# Fitting a nanobody to a CerR family domain

A phenylalanine lies on a helix among charged and polar neighbours, the only aromatic side chain at this binding site. It belongs to the target, a CerR family C-terminal domain-containing protein from a Pseudomonadales bacterium.

Target sequence: MPPRIHDKNALPEKPPRPAGRSDGHATRAQILETAGQLFADLGFDATTSKNICESCGCNTAAVNYHFGSRAELYTTVLIESHRRLISLDTILDITHSNLDAREKLSRILDNLLEGIDASQWHSRLFFREIVTPSPFMDTLITQEAMPKFVLIRGLLSDITGLPADDPRITRCLLSTIAPNLMLLIANRDTVSKVFGNLWADKAALKQHLKTFLFAGLDAISLADA

Starting nanobody: EVQLVESGGGLVQAGGSLRLFCAASGFSLQWYRLAWLRQAPGKRREWVALIDIVGGATYADSVKDRFTISRDNAKNTVSLQMNSLKPEDTAIYFCARINGRKIDLWGQGTQVTVSS

The two are predicted to dock like this:
């Protein structure tokens, strides 16, 4: 069931209410944030609407009021997790600029790396869905991820000179995105034991990932296939 | 405005040295392969030196061991150190940005004249 359209400002702010409510906008945002943390920690099945409302201090009916259902809330939270990595609006603003394709891709990767924070629920929840996809992942792909990938494929096509539908562009996209996916869990003990603290010099990490990628894209563009 | 501007050309005696500079503006050169090319009067434009984004350099046989290409990403410049210059090195020298398989940006060129 798609998210309901409702007037978040329809109700005027009222005299004292249960803790955690001052208007519709604040309560909806509080529920979303709390749900994100609980879903990332416990998973969808173990997180009830009651748990969410108790944790954020809001009315037990608030999930249904603001989001329609726990399933619709989860879908909204999952989409939000991907937006916090990098929003479609940010990618559109960059791609519509007068920069050349290499500068555009460089800016997109900088924004993606700034959005990744393995200590935050949005990185953990998204990684959980990559590893063990739920049916909710289909909505994320259609509404949020695929529009972003179409734009990035266009940049890779411009940089390499290959047609956007060339299978090599799909492999370039894999090479562009996959290192960032590992960074979603970079604070985990096993990752830290192998790689150490990759975030100790974030500027060096950004520079390395981009240098490696652009050198690889040059090699791909020069190869006869 | 996106451009490359060469400098450092001039007149030098055979056996002398000269250092060319190319400044990029309007873009960061760090993500591109860069080249120097040259064109002598009445001749076709020819490759001189190329540097990739990790500093790997290649040279035309005629300038190998005499010329050194280098890049300074912090200053957004590429340079060409030219030693043991010969009258045959007399040409207009061009800085170029390589994007994939093609050159998509040229400088205006700087004249190098080597007298005997």
């Amino acid at each position: 069931m798609p998210p309901r359209i409702h007037d978040k400002n329809a109700l005027p702010e009222k005299p004292p209410r249960p803790a955690g409510r001052s208007d519709g906008h604040a309560t909806r945002a509080q529920i979303l944030e709390t749900a994100g943390q609980l879903f990332a920690d416990l998973g969808f099945d173990a997180t009830t609407s009651k748990n969410i409302c108790e944790s954020c201090g809001c009315n037990t009916a608030a999930v249904n009021y603001h989001f329609g259902s726990r399933a619709e809330l989860y879908t909204t939270v999952l989409i939000e997790s991907h937006r916090r990595l990098i929003s479609l609006d940010t990618i559109l603003d960059i791609t519509h600029s007068n920069l050349d394709a290499r500068e555009k891709l460089s800016r997109i990767l900088d924004n993606l790396l700034e959005g990744i924070d393995a200590s935050q629920w949005h990185s953990r929840l998204f990684f959980r869905e990559i590893v063990t996809p739920s049916p909710f992942m289909d909505t994320l792909i259609t509404q949020e991820a695929m529009p972003k990938f179409v734009l990035i494929r266009g940049l890779l096509s411009d940089i390499t000179g290959l047609p956007a539908d060339d299978p090599r562009i799909t492999r370039c996209l894999l090479s562009t995105i996959a290192p960032n996916l590992m960074l979603l869990i970079a604070n985990r003990d096993t990752v830290s034991k192998v790689f150490g603290n990759l975030w100790a010099d974030k500027a060096a990490l950004k520079q390395h990932l981009k240098t490696f990628l652009f050198a690889g894209l040059d090699a791909i563009s020069l190869a006869d296939a | 405005e996106v451009q490359l501007v060469e400098s450092g050309g001039g007149l030098v005696q055979a056996g002398g040295s000269l250092r060319l500079f190319c400044a990029a503006s309007g873009f960061s050169l760090q993500w591109y392969r860069l080249a120097w090319l040259r064109q002598a009067p009445g001749k076709r434009r020819e490759w001189v030196a190329l540097i990739d984004i990790v500093g790997g350099a290649t040279y035309a046989d005629s300038v190998k061991d005499r010329f050194t290409i280098s890049r300074d990403n912090a200053k957004n410049t590429v340079s060409l150190q030219m030693n043991s210059l010969k009258p045959e090195d007399t040409a207009i020298y061009f800085c170029a940005r390589i994007n994939g398989r093609k050159i998509d940006l040229w400088g205006q060129g700087t004249q190098v004249t080597v007298s005997s």

All structures and changes in binding here come from computation, not experiment. Residues are numbered sequentially along each chain, without an antibody numbering scheme.

The phenylalanine is the target's Phe214, and the nanobody initially covers it with Trp31 of CDR1 and Ile53 of CDR2. CDR3 reaches the target's Asp100, Arg102, Ser221 and Leu222.

## The surface around the target's Phe214

The first mutant has arginine in place of Trp31 and glutamate in place of Asn99, and is predicted to impair binding severely. Trp31 lies against the target's Arg102, Ser106, Lys210, Thr211 and Phe214, while Asn99 hydrogen-bonds to Arg102. The mutant has no reliable pose, but an arginine between the target's positive Arg102 and Lys210 is plausibly repelled.

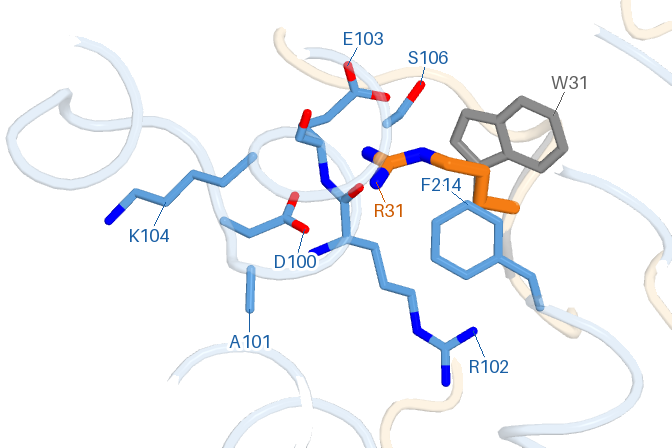
Arginine (orange) in place of Trp31 (gray), overlaid on the earlier pose, with target residues including Arg102, Ser106 and Phe214 in blue. Here and below, any dashes link polar atoms that lie close in one sampled model; some don't hold up in repeat predictions, and the text doesn't count them.

With alanine in place of Ile53 and isoleucine in place of Arg97, predicted binding is far poorer than at the start. Ile53 covers the target's Thr211, Phe214 and Ala215, and Arg97 forms a salt bridge with its Asp100. The new contacts are uncertain, though alanine offers less nonpolar surface and isoleucine cannot pair with a charge.

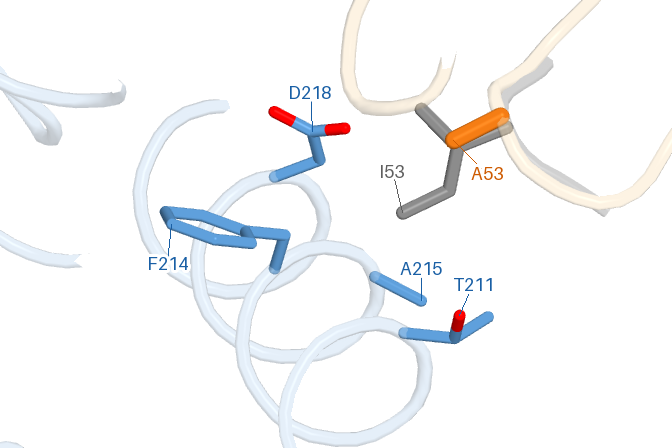
Alanine in place of Ile53, overlaid on the earlier pose beside the target's Thr211, Phe214 and Ala215.

## CDR1 and its neighbours

Asparagine in place of Ser28, together with glutamine in place of Trp31, is predicted to impair binding greatly. Ser28 only grazes the target's Glu103, so losing tryptophan's broad nonpolar face seems the likelier cause, although this mutant cannot be placed with confidence.

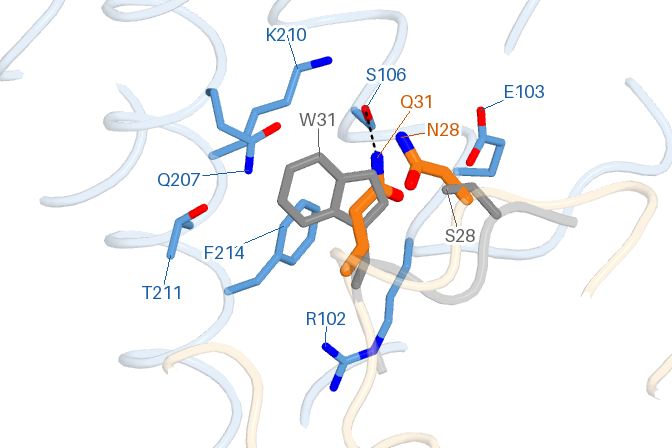
Glutamine in place of Trp31 and asparagine in place of Ser28, with the target's Glu103, Ser106 and Phe214.

Tyrosine in place of Phe27 and arginine in place of Tyr32 bring a steep predicted loss. Phe27 hardly meets the target, whereas Tyr32 hydrogen-bonds to its Asp100 and rests on its Arg102. No dependable pose emerges, perhaps because a positive charge replaces the ring beside that arginine. The starting nanobody remains the best design so far.

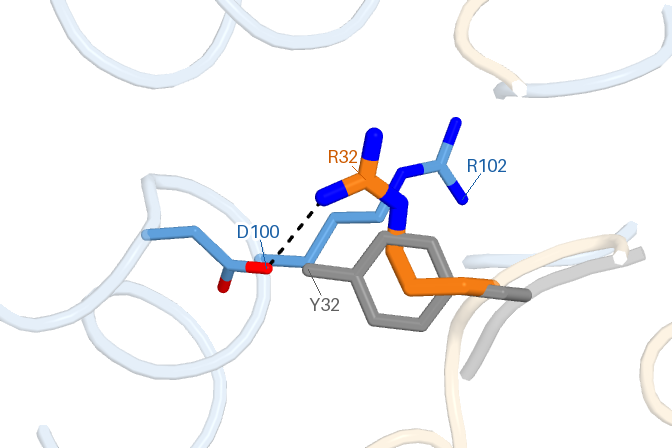
Arginine in place of Tyr32, beside the target's Asp100 and Arg102.

Threonine in place of Ser28, together with leucine in place of Trp31, is predicted to improve binding. Thr28 hydrogen-bonds to the target's Glu103 through both backbone and side chain. Leu31 gives up tryptophan's hydrogen bond to the target's Ser106 and its reach to Lys210 and Thr211, but keeps the backbone bond to Arg102 and nestles against Arg102, Glu103, Ser106 and Phe214.

The nanobody also gains hydrogen bonds from Gln30 to the target's Thr211 and Gln207 backbone, and from Asn99 to the target's Asp100. A smaller hydrophobic residue may let the loop settle better, though neither mutation is tested alone. Both are carried forward.

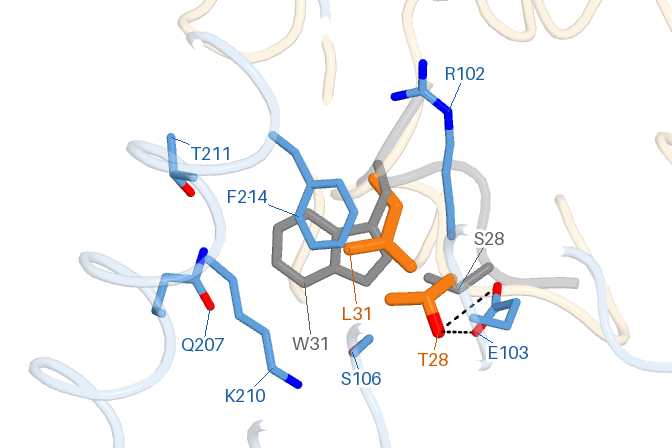
Leucine in place of Trp31 and threonine in place of Ser28, with the target's Arg102, Glu103 and Phe214.

Against this new baseline, aspartate in place of Leu31 and alanine in place of Ile53 are predicted to impair binding sharply. Both original side chains touch the target's Phe214. The pose is now uncertain, but charging one and shortening the other probably strips that ring of its nonpolar cover.

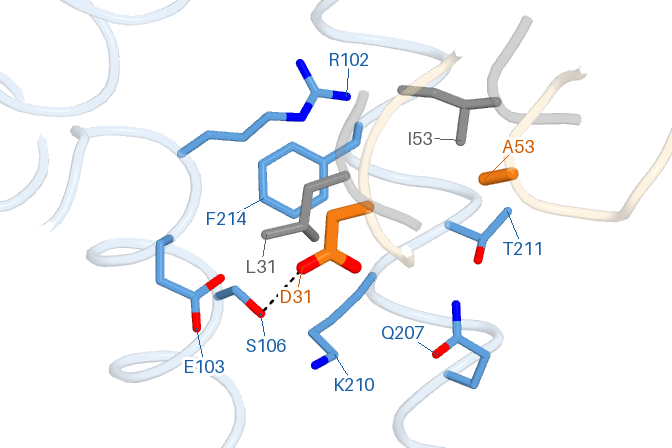
Aspartate in place of Leu31 and alanine in place of Ile53, with the target's Glu103, Thr211 and Phe214.

Putting tryptophan in place of Leu31 and leucine in place of Asp52 makes modelled binding much worse. Tryptophan still touches the target's Phe214 and regains the bond to Ser106, but lacks leucine's contact with Glu103. The nanobody's Gln30 loses its bond to the target's Gln207, while its Arg33 gains a salt bridge with the target's Asp218. Position 52 makes no steady target contact either way, and these exchanges do not clearly explain so large a drop.

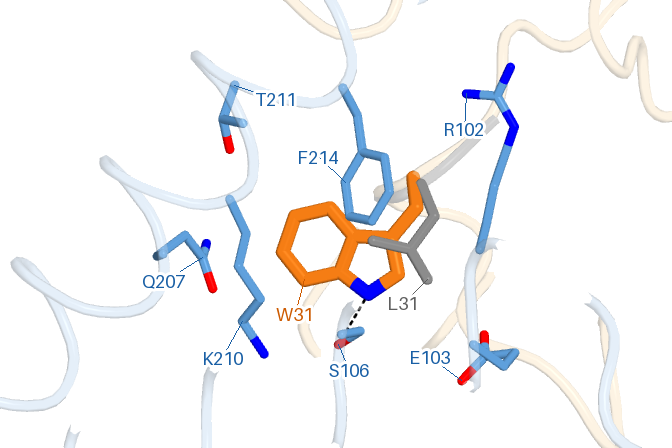
Tryptophan in place of Leu31, among the target's Ser106, Lys210 and Phe214.

## CDR3 and the target's Leu222

Proline in place of Phe27 and methionine in place of Arg101 are predicted to impair binding heavily. Phe27 merely brushes the target's Glu103, while Arg101 lies along its Leu222 and hydrogen-bonds to the Ser221 and Leu222 backbone. No trustworthy pose results: methionine cannot donate those bonds, and proline may distort CDR1.

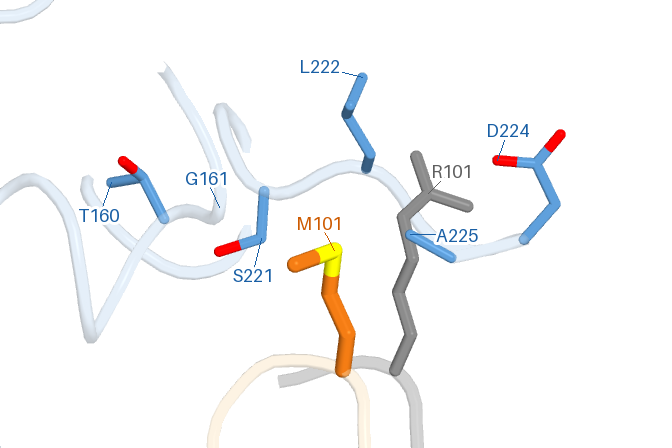
Methionine in place of Arg101, near the target's Ser221, Leu222 and Asp224.

The next mutant combines valine in place of Tyr32 with tyrosine in place of both Arg101 and Asp104, and predicted binding falls steeply. Removing Asp104 might ease repulsion from the target's Asp100. However, valine cannot make Tyr32's hydrogen bond to that residue, and the arginine that holds the target's backbone is gone. With the pose unresolved, the cause stays open.

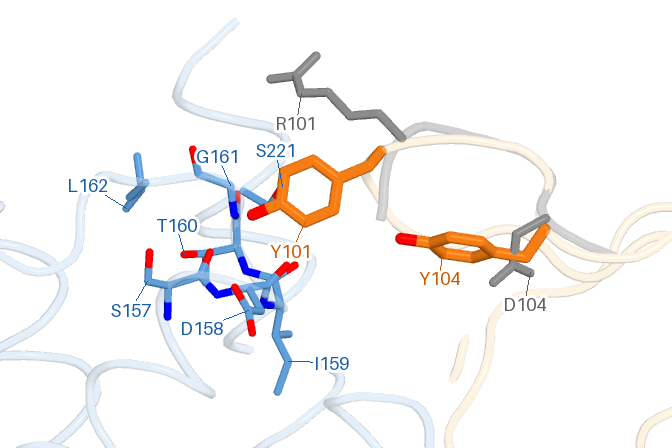
Tyrosines in place of Arg101 and Asp104, overlaid on the earlier pose near the target's Ser157 to Leu162 and Ser221.

## The charged rim of the site

Glutamate in place of Thr28, glycine in place of Val54 and lysine in place of Arg101 are together predicted to improve binding. Glu28 keeps the backbone bond to the target's Glu103 and trades the side-chain bond for one to Ser106 and a salt bridge with Lys210. These gains may outweigh its closeness to the target's negative Glu103 and Asp110.

Position 54 stays marginal, and Lys101 still rests on the target's Leu222 without arginine's hydrogen bonds. The nanobody's Tyr32 gains a bond to the target's Glu103, and its Gln30 exchanges hydrogen bonds for contact with the target's Lys210. With all three mutations, this becomes the best design so far.

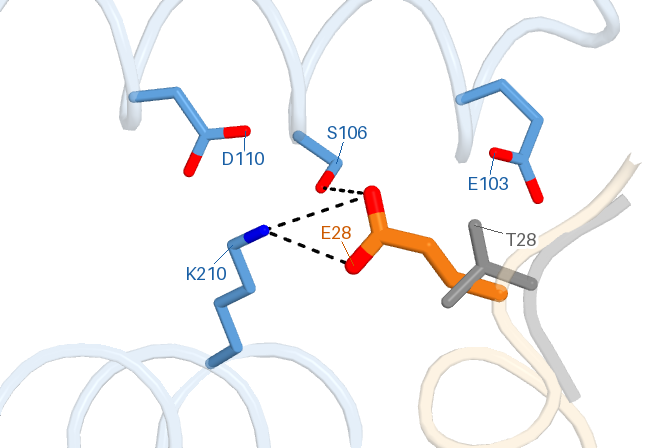
Glutamate in place of Thr28, with the target's Glu103, Ser106, Asp110 and Lys210.

On that background, tryptophan in place of Leu31 and glutamine in place of Asn99 are predicted to impair binding greatly. Tryptophan keeps contact with the target's Phe214 and reaches Lys210, while the nanobody's Glu28 loses its links to the target's Lys210 and Ser106. The bulky ring may crowd the glutamate out. Gln99 also retains only the bond to the target's Arg102, losing the one to Asp100.

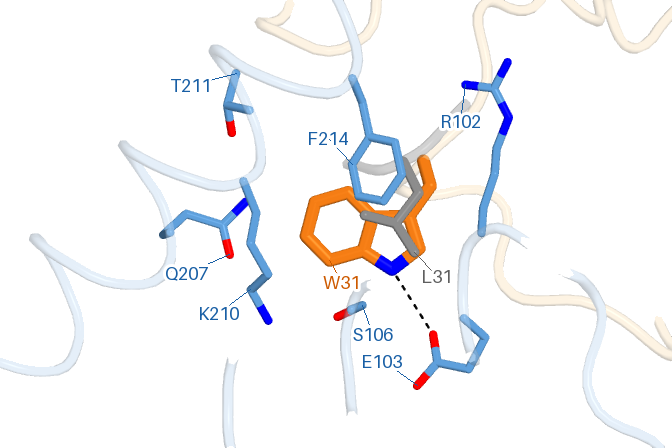
Tryptophan in place of Leu31, with the target's Glu103, Ser106 and Lys210.

Serine in place of Glu28 and arginine in place of Lys101 weaken predicted binding. Arginine recovers its bonds to the target's Ser221 and Leu222 backbone, but serine keeps only the backbone bond to the target's Glu103. This suggests that glutamate's reach is worth more than arginine's extra bonds.

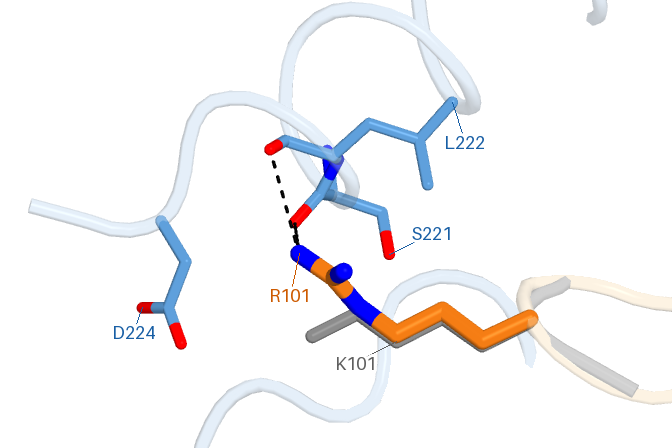
Arginine in place of Lys101, beside the target's Ser221, Leu222 and Asp224.

## Around the nanobody's Tyr32

With alanine in place of Phe27, aspartate in place of Tyr32 and tyrosine in place of Lys101, computed binding is far worse. Phe27 is peripheral and Lys101 leans on the target's Leu222, while Tyr32 hydrogen-bonds to its Asp100 and Glu103. An aspartate would probably repel both acids, though there is no reliable pose to confirm it.

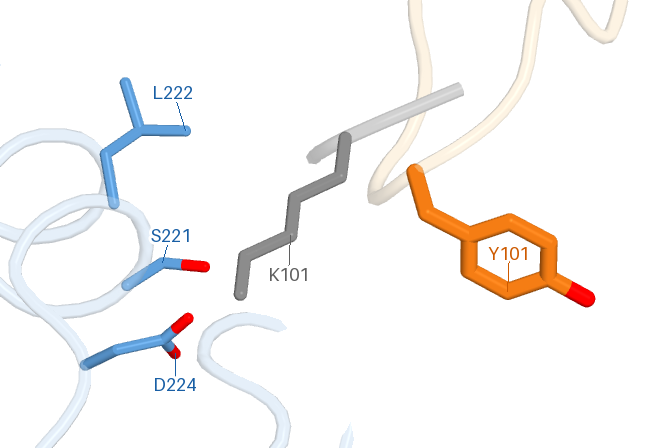
Tyrosine in place of Lys101, overlaid on the earlier pose by the target's Ser221, Leu222 and Asp224.

Phenylalanine in place of Glu28 and leucine in place of Tyr32 are predicted to impair binding severely. The mutant's placement is unclear, but neither nonpolar side chain can reproduce the salt bridge with the target's Lys210 or the hydrogen bonds to its Ser106, Asp100 and Glu103.

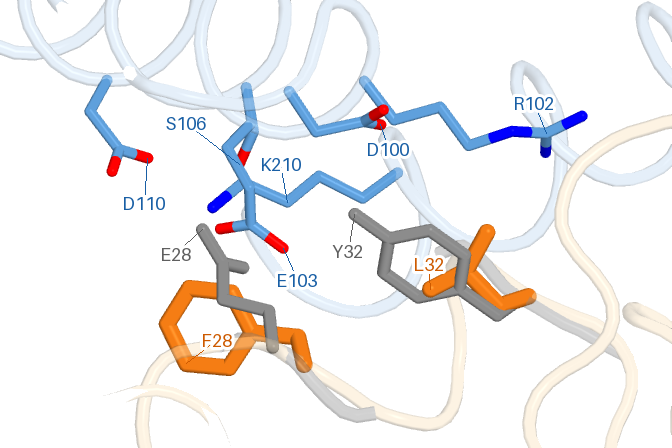
Phenylalanine in place of Glu28 and leucine in place of Tyr32, with the target's Asp100, Glu103 and Lys210.

## The whole interface

The best design overall carries Glu28, Leu31, Gly54 and Lys101. It is predicted to bind far better than the starting nanobody, and its interface is modelled with confidence.

Final nanobody: EVQLVESGGGLVQAGGSLRLFCAASGFELQLYRLAWLRQAPGKRREWVALIDIGGGATYADSVKDRFTISRDNAKNTVSLQMNSLKPEDTAIYFCARINGKKIDLWGQGTQVTVSS

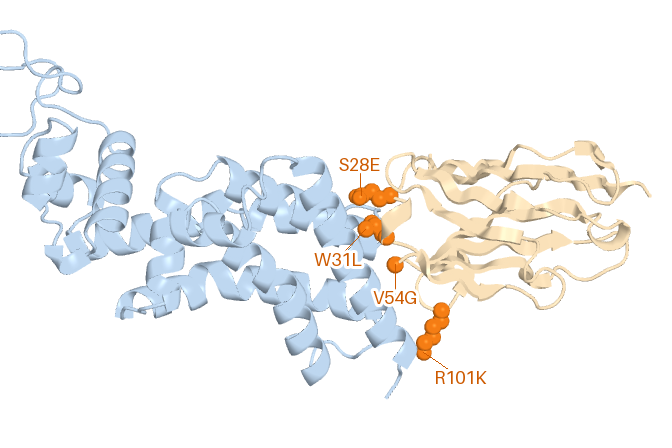
The final complex, with the target pale blue, the nanobody pale orange and side chains that differ from the start as orange spheres.

The predictions favor a hydrophobic centre with polar partners around it. The nanobody's Leu31 and Ile53 cover the target's Phe214, with leucine apparently fitting better than tryptophan. Glu28 supplies a long acidic side chain for the target's Lys210 and Ser106. Tyr32 offers a ring to the target's Arg102 and hydrogen bonds to the neighbouring acids, while Asn99 links the target's Asp100 and Arg102. At position 101, a long lysine or arginine suits the target's Leu222.

Because the mutations come in groups, each preference is an inference. The predictions argue against a charged or polar residue at nanobody position 31, alanine at 53, an uncharged residue at 101, and replacing Tyr32.